Side-chain replacements in a nanobody against a Pseudomonas DUF1700 protein

The target is a DUF1700 domain-containing protein from Pseudomonas, possibly one domain of it, with the sequence: MNRIEFLKELSSSLTELPAAERADIMEDFEEHFANGKVEGKTEEEISKALGKPQQIGKDLSANYHIEKAETTVSTGNI

The starting binder is a nanobody of 124 residues: QVQLQESGGGLVQAGGSLRLSCTVSGRTPINFTLGWFRQAAGKGREFVAAMRWLSGRTYHTDSVKGRFTISKDSAKNTMYLQMNSLKPEDTAVYYCAHGNVARDVADLSIYSNWGQGTQVTVSS

In silico complex, binder last:
Amino acid sequence: MNRIEFLKELSSSLTELPAAERADIMEDFEEHFANGKVEGKTEEEISKALGKPQQIGKDLSANYHIEKAETTVSTGNI
Amino acid sequence: QVQLQESGGGLVQAGGSLRLSCTVSGRTPINFTLGWFRQAAGKGREFVAAMRWLSGRTYHTDSVKGRFTISKDSAKNTMYLQMNSLKPEDTAVYYCAHGNVARDVADLSIYSNWGQGTQVTVSS
Repeated sequence: MNRIEFLKELSSSLTELPAAERADIMEDFEEHFANGKVEGKTEEEISKALGKPQQIGKDLSANYHIEKAETTVSTGNI
Repeated sequence: QVQLQESGGGLVQAGGSLRLSCTVSGRTPINFTLGWFRQAAGKGREFVAAMRWLSGRTYHTDSVKGRFTISKDSAKNTMYLQMNSLKPEDTAVYYCAHGNVARDVADLSIYSNWGQGTQVTVSS
């Protein structure tokens, strides 16, 4: 899977997040690909080491909702 | 659950240097935020610096910019805070914190796991 395919699938799995949050996450992965290419890795090698983009996006989205729910309980039930 | 262990605190003269370490263990997502916060006696926790783990992007509060450098060793799951040109006002307990990848890395609410803290004392 090349960089463009990876990022497209990742972005599609993050649609539950606010657009600004999704964009910020996507910048992290774009920088990760850029850093790997400077080190001489192919896009396919970088993608393989990361794992499946749909699963990564599901995990990041789930973690975001858990943090948000805990914050809401902390500030009260209004 | 994520566990965090800070180390590297101590007593140093003004103008001196220290390096703090934060080792992360337990189950983490592939991308997360590690932050450094500090708490001086009688004050609240204040943002110092943070790193997005996957990209290595860094963030610093203005008062430490150019003096503190955040870095990582991915093989050791360890974040470092190199503190140079230390001032007495840098005296505090320094905490490592693990949080999600939210945009505002200085927001305490994004951090769900905290270390026990390490004391940094800067004498004049």

Numbering runs sequentially along each chain, with no antibody scheme. The structures and outcomes described here come from a computational model and remain unverified by experiment.

The site lies on the target's helices. It includes an acidic stretch (Glu21, Asp24, Glu27, Asp28, Glu31), nonpolar side chains (Ile25, Phe29, Leu50, Ile56, Leu60), and a largely polar run from Asn63 to Thr71. The nanobody meets it with all three binding loops, CDR1, CDR2 and CDR3. Each step is compared with the parent, the best design up to that point.

We begin with leucine 54 to tyrosine in CDR2, which is predicted to bind more weakly. The leucine rests against the target's Phe29, His32 and Leu50, whereas the variant cannot be placed reliably. A longer, rigid ring with a polar tip may fit this mostly nonpolar patch poorly. The parent stays.

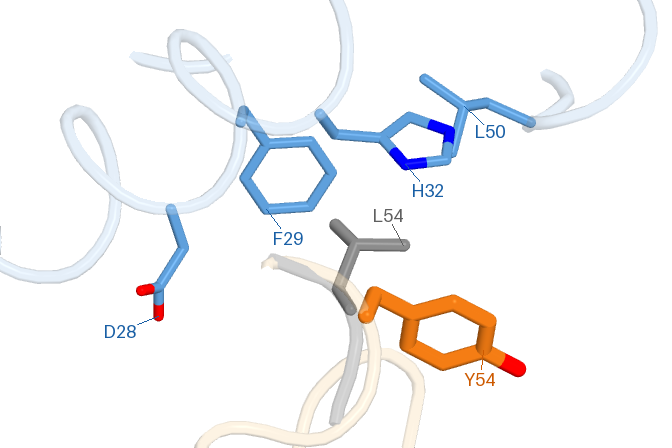
Leucine 54 to tyrosine, overlaid on the parent's pose near target Asp28, Phe29, His32 and Leu50, with the old side chain gray, the new one orange and target residues blue. Only one of the repeated predictions is pictured each time, with dashes for its possible hydrogen bonds; the text goes by what most predictions agree on, which may be fewer bonds.

The second step combines isoleucine 30 to phenylalanine in CDR1 with arginine 57 to tyrosine in CDR2. The pair is expected to hurt greatly and is dropped. Ile30 lies against the target's Leu50 and Ile56, while Arg57 forms salt bridges with its Asp24, Glu27, Asp28 and Glu31. The variant has no dependable pose. Losing a positive charge among these carboxylates is a plausible cause, but the bulkier residue 30 could also contribute.

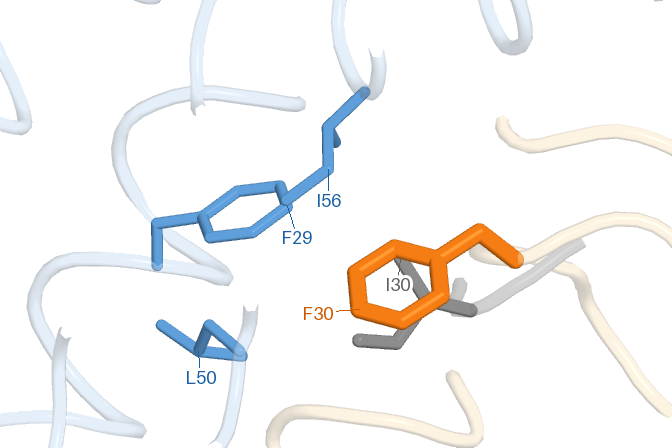
Isoleucine 30 to phenylalanine, overlaid on the parent's pose beside target Phe29, Leu50 and Ile56.

In CDR3, valine 101 to tyrosine with arginine 103 to asparagine is predicted to bind more weakly. Val101 touches the target's Ile25. Arg103 lies along its Ala20, Glu21 and Asp24, with a backbone hydrogen bond to Glu21. The model is unsure where the variant sits, so neither replacement can be singled out, and neither is kept.

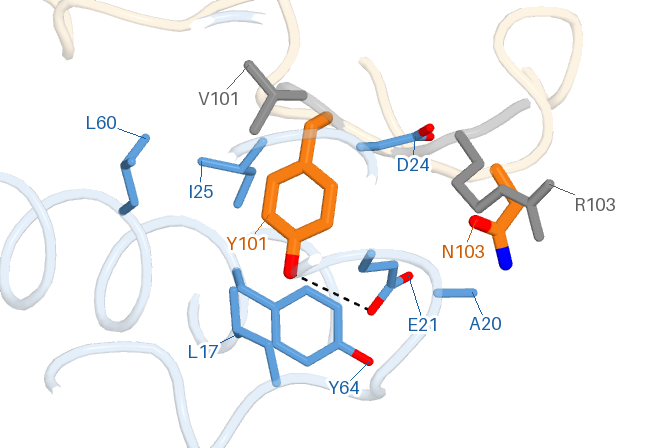
Valine 101 to tyrosine and arginine 103 to asparagine, among target residues including Ala20, Glu21, Asp24 and Ile25.

Next come arginine 103 to valine and serine 112 to asparagine, both in CDR3. Together they are expected to help, and they define the new parent. Val103 preserves the arginine's packing and its backbone bond to the target's Glu21. The arginine had no salt bridge despite its acidic neighbors, so a compact nonpolar side chain may suffice. Asn112 loses the serine's faint contact with the target's Glu67, while the binder's Arg57 gains packing on Glu27 and loses its bridge to Glu31. The gain belongs to the pair.

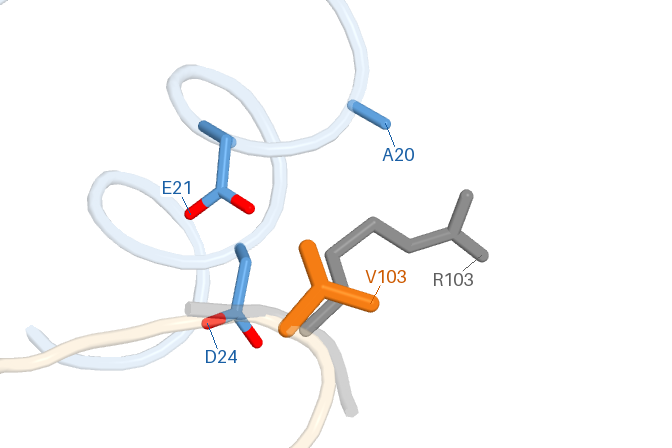
Arginine 103 to valine beside target Ala20, Glu21 and Asp24.

Step five makes proline 29 to leucine in CDR1 and asparagine 112 to serine, restoring the original residue. This design is predicted to bind more tightly and becomes the parent. Neither old residue held a lasting contact. Leu29 now reaches the target's Asp59, Leu60 and Asn63, Ser112 hydrogen bonds to its Glu67, and the binder's Asn100 gains a hydrogen bond to Asn63. Added nonpolar contact and new polar bonds could both contribute.

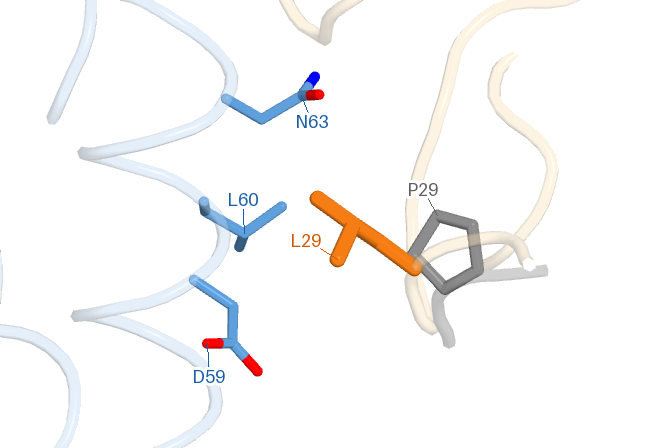
Proline 29 to leucine beside target Asp59, Leu60 and Asn63.

Asparagine 31 to leucine in CDR1, together with leucine 54 to phenylalanine, is expected to hurt badly. No reliable pose emerges, and the parent is retained. Asn31 hydrogen bonds to the target's Asp28, which a leucine side chain cannot do. Phenylalanine again offers a ring to the patch that Leu54 occupies, so either change could be responsible.

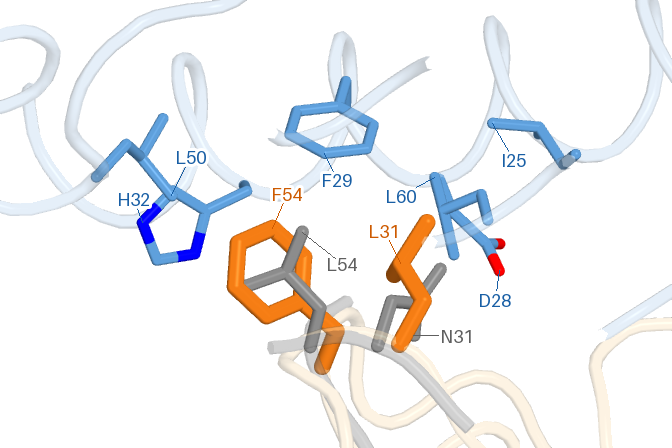
Asparagine 31 to leucine and leucine 54 to phenylalanine, with target Ile25, Asp28, Phe29, His32, Leu50 and Leu60.

With alanine 102 to isoleucine in CDR3, the nanobody is predicted to bind much more weakly. The alanine only grazes the target's Glu21 and Asp24. Isoleucine packs against Asp24 and Ile25 and makes a backbone bond to Glu21. Elsewhere, however, the binder's Arg57 loses its bridges to Asp24 and Asp28, though it regains Glu31, and Leu54 leaves the target's Leu50. The added bulk seems to shift CDR2, so local gains can come at a distant cost. Alanine stays.

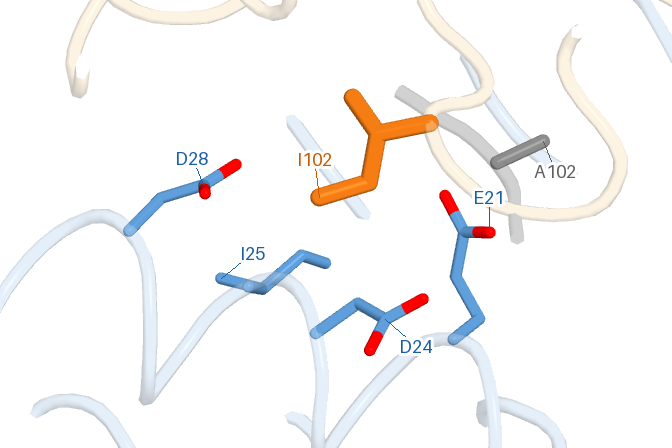
Alanine 102 to isoleucine beside target Glu21, Asp24, Ile25 and Asp28.

Step eight, arginine 52 to valine in CDR2, is expected to hurt severely and is discarded. Arg52 forms salt bridges with the target's Asp24 and Asp28 and packs against the latter. Valine has neither the reach nor the charge, and the model finds no settled pose. Since this is a lone replacement, it shows that the prediction depends heavily on residue 52.

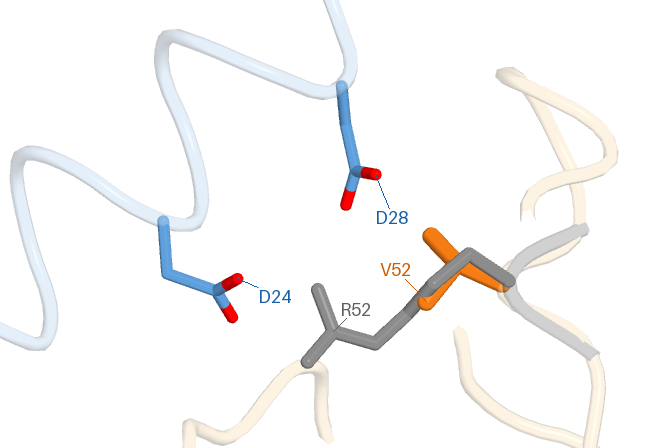
Arginine 52 to valine, overlaid on the parent's pose near target Asp24 and Asp28.

Arginine 52 to phenylalanine, paired with asparagine 100 to alanine in CDR3, is predicted to bind far more weakly. Besides removing the Arg52 charge, this trims a side chain that hydrogen bonds to the target's Asn63 and lies against its Tyr64 and Glu67. The pose is uncertain, and the pair is rejected. The loss of arginine could be enough, so we learn little about Asn100.

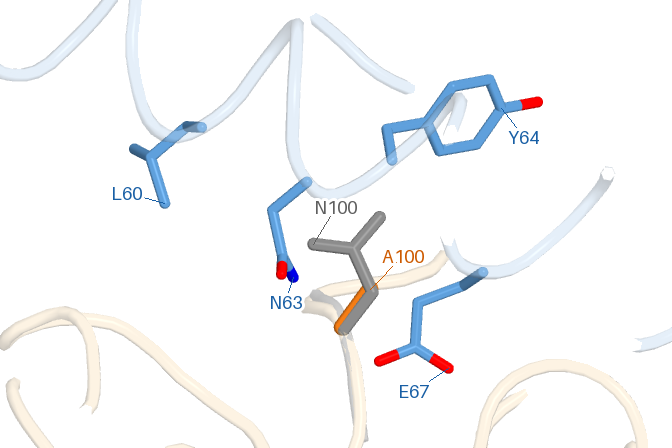
Asparagine 100 to alanine, overlaid on the parent's pose near target Leu60, Asn63, Tyr64 and Glu67.

Leucine 54 to isoleucine with tyrosine 111 to phenylalanine in CDR3 is expected to hurt, leaving the parent in place. Ile54 keeps contact with the target's His32 and Leu50 but exchanges Phe29 for Asp28. Residue 111 has no persistent target contact in either form. Branching closer to the backbone may spoil the fit at 54, although an indirect effect of residue 111 is possible.

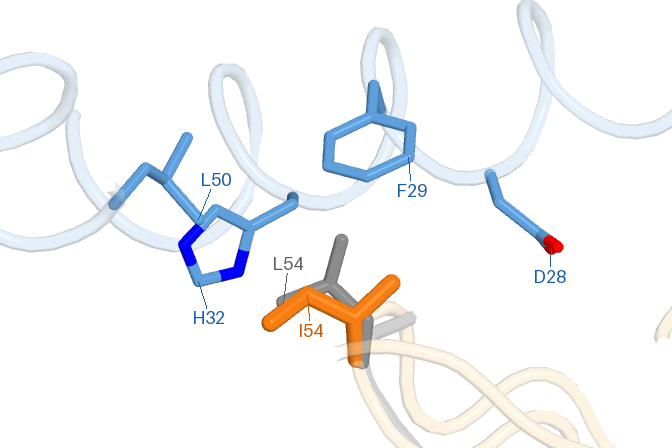
Leucine 54 to isoleucine beside target Asp28, Phe29, His32 and Leu50.

Valine 101 to isoleucine adds just one carbon, and the variant is predicted to bind more weakly. Both residues pack against the target's Ile25, so the contacts do not explain the difference. Valine is retained.

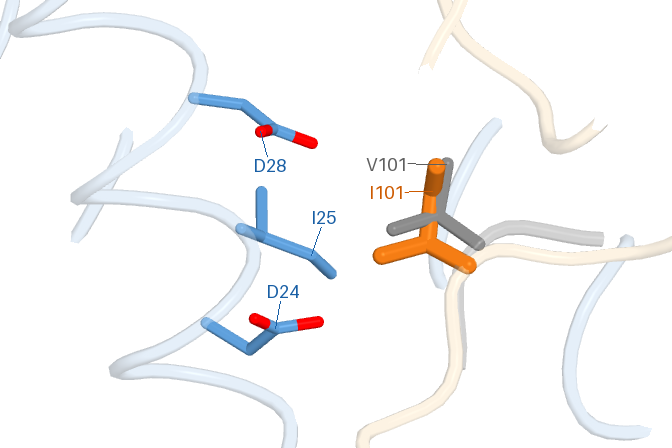
Valine 101 to isoleucine beside target Asp24, Ile25 and Asp28.

Step twelve is glycine 99 to serine in CDR3. It is expected to help greatly and gives a new parent. Glycine makes no steady contact, and serine merely brushes the target's Glu67, but the surroundings change. The binder's Val101 gains packing on the target's Tyr64, and Arg57 recovers its bridge to Glu31. Asn100 trades its hydrogen bond to Asn63 and its packing on Glu67 for a backbone bond to Glu67, while Arg52 loses its bridge to Asp24. Serine allows fewer backbone conformations than glycine, so it may act by settling the loop into a better shape.

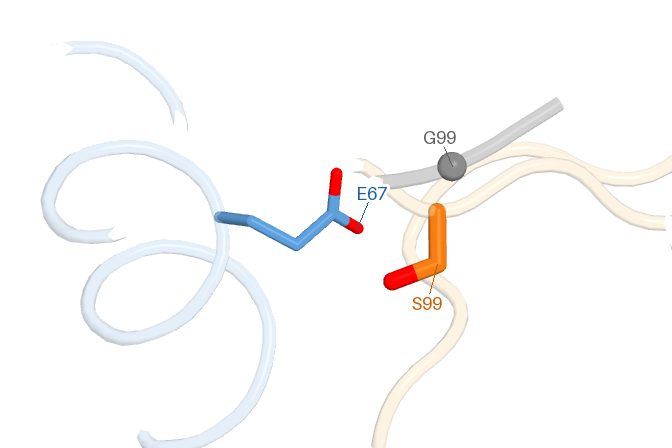
Glycine 99 to serine near target Glu67.

The combination of arginine 52 to threonine and leucine 54 to asparagine is predicted to bind much more weakly and is set aside. In the parent, Arg52 bridges to the target's Asp28, and Leu54 covers its Phe29, His32 and Leu50. The variant lacks a trustworthy pose. Small, neutral polar side chains presumably supply neither the charge nor the nonpolar surface.

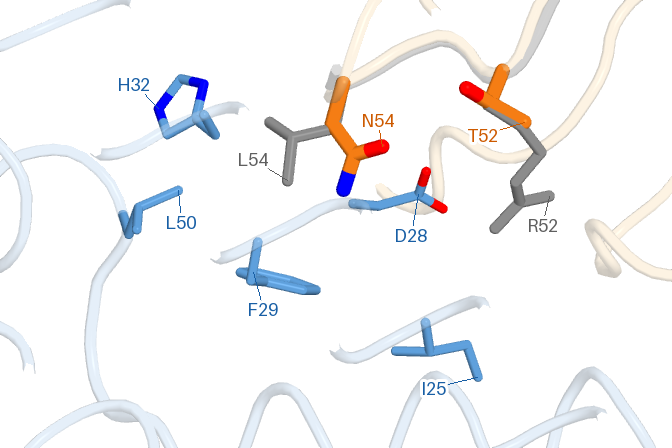
Arginine 52 to threonine and leucine 54 to asparagine, overlaid on the parent's pose near target Ile25, Asp28, Phe29, His32 and Leu50.

Asparagine 31 to methionine is expected to hurt considerably. Methionine packs against the target's Ile25, Asp28 and Leu60 but gives up the hydrogen bond to Asp28. Although some contacts appear elsewhere, the binder's Leu29 loses the target's Leu60, Ile30 loses Leu50, and Arg57 loses its bond to the Asp24 backbone. The extra nonpolar contact apparently cannot make up for a missing polar partner and disturbed neighbors. Asparagine stays.

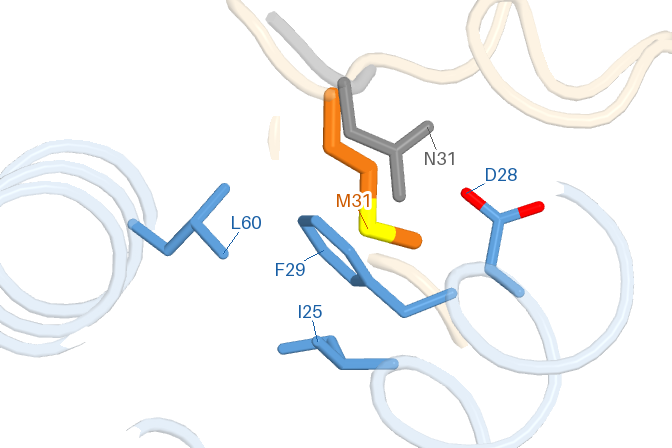
Asparagine 31 to methionine beside target Ile25, Asp28, Phe29 and Leu60.

Taken together, asparagine 31 to isoleucine and arginine 57 to lysine are predicted to make binding far weaker. The model cannot place the variant with confidence, and it is dropped. Isoleucine cannot replace the Asn31 hydrogen bond to the target's Asp28. Lysine keeps the charge at 57, but lacks the broad guanidinium group with which arginine can engage several carboxylates at once. Both losses may matter.

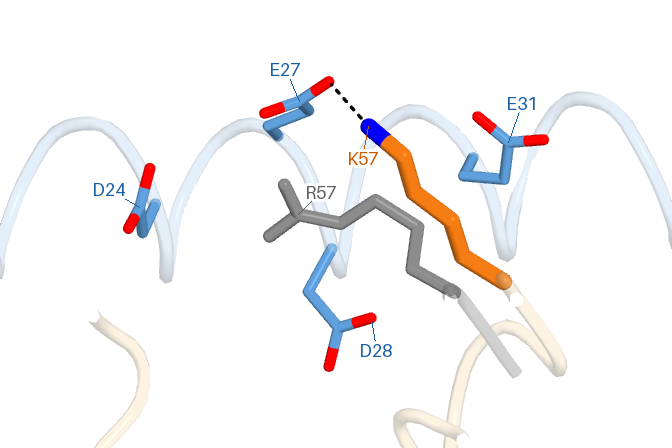
Arginine 57 to lysine beside target Asp24, Glu27, Asp28 and Glu31.

Arginine 52 to lysine with tyrosine 111 to glutamate is expected to hurt greatly, so the parent stands. Lys52 keeps the bridge to the target's Asp28 and adds one to Asp24. Glu111 loses the tyrosine's light contact with the target's Glu67 and Thr71, and the binder's Val101 and Val103 lose some packing. A new negative charge near this acidic surface may be unfavorable, or lysine may substitute poorly for arginine. This step cannot separate the two.

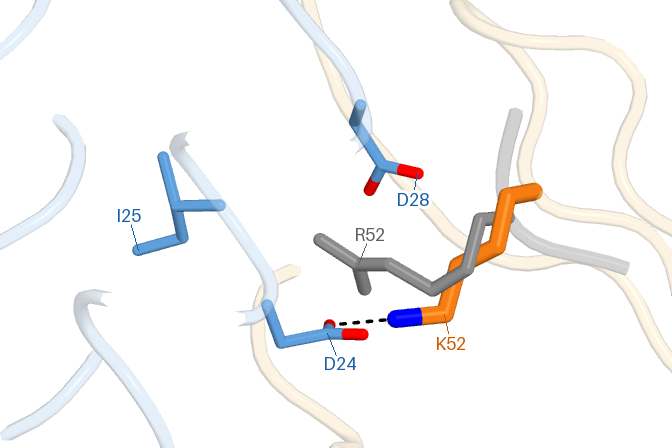
Arginine 52 to lysine beside target Asp24, Ile25 and Asp28.

Asparagine 31 to isoleucine, now with valine 101 to proline, is predicted to bind more weakly and is not adopted. Ile31 leaves the target's Asp28 for Ile25, Phe29 and Leu60. Residue 101 moves from the target's Tyr64, Glu67 and Lys68 to Ile25 and Leu60, and the binder's Arg52 switches its bridge from Asp28 to Asp24. Looser engagement of Asp28 is one possible cause, and a reshaped CDR3 is another.

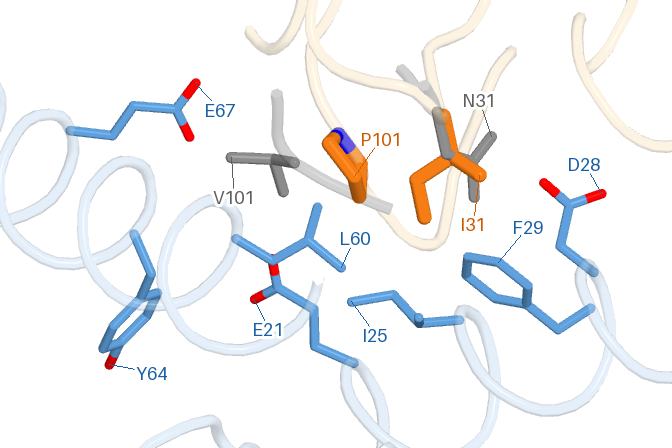
Asparagine 31 to isoleucine and valine 101 to proline, among target residues including Ile25, Asp28, Phe29, Leu60 and Tyr64.

The best design overall comes from step twelve and carries proline 29 to leucine, glycine 99 to serine and arginine 103 to valine. It has a confidently modelled interface and is predicted to bind much more tightly than the starting nanobody.

Its sequence is: QVQLQESGGGLVQAGGSLRLSCTVSGRTLINFTLGWFRQAAGKGREFVAAMRWLSGRTYHTDSVKGRFTISKDSAKNTMYLQMNSLKPEDTAVYYCAHSNVAVDVADLSIYSNWGQGTQVTVSS

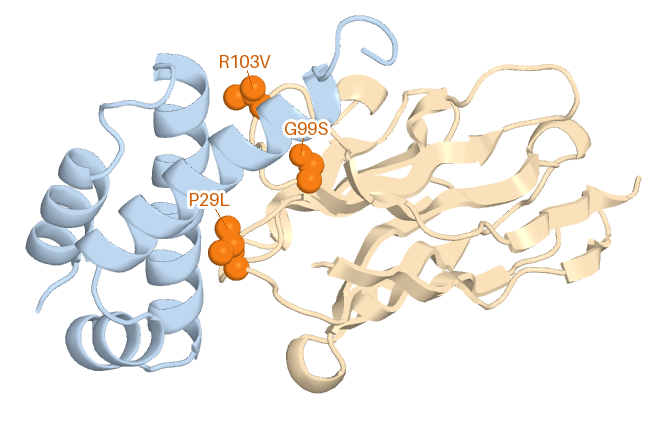
The whole final complex, with the target pale blue, the binder pale orange and the side chains that differ from the start as orange spheres.

For this target, the predictions favor positive charges and hydrogen bond donors facing the acidic stretch. The binder's Asn31, Arg52, Ser55 and Arg57 converge on the target's Asp28, and Arg57 also reaches Asp24, Glu27 and Glu31. Lone replacements support keeping Asn31 and Arg52, while the evidence for Arg57 comes from pairs and Ser55 is untested. Around this polar center, the predictions favor aliphatic side chains: Leu29 on the target's Leu60, Ile30 and Leu54 on its Leu50 patch, Val101 on Tyr64, and Val103 on Ala20 and Asp24. In CDR3 they favor serine at 99, a small residue at 102, and hydrogen bonds from Asn100 and Ser112 to the target's Glu67.

The predictions argue against nonpolar residues at 31, loss of either CDR2 arginine, aromatic rings at 54, and extra bulk at 101 or 102. New contacts count for little in these models when they come at the expense of the network around the target's Asp28.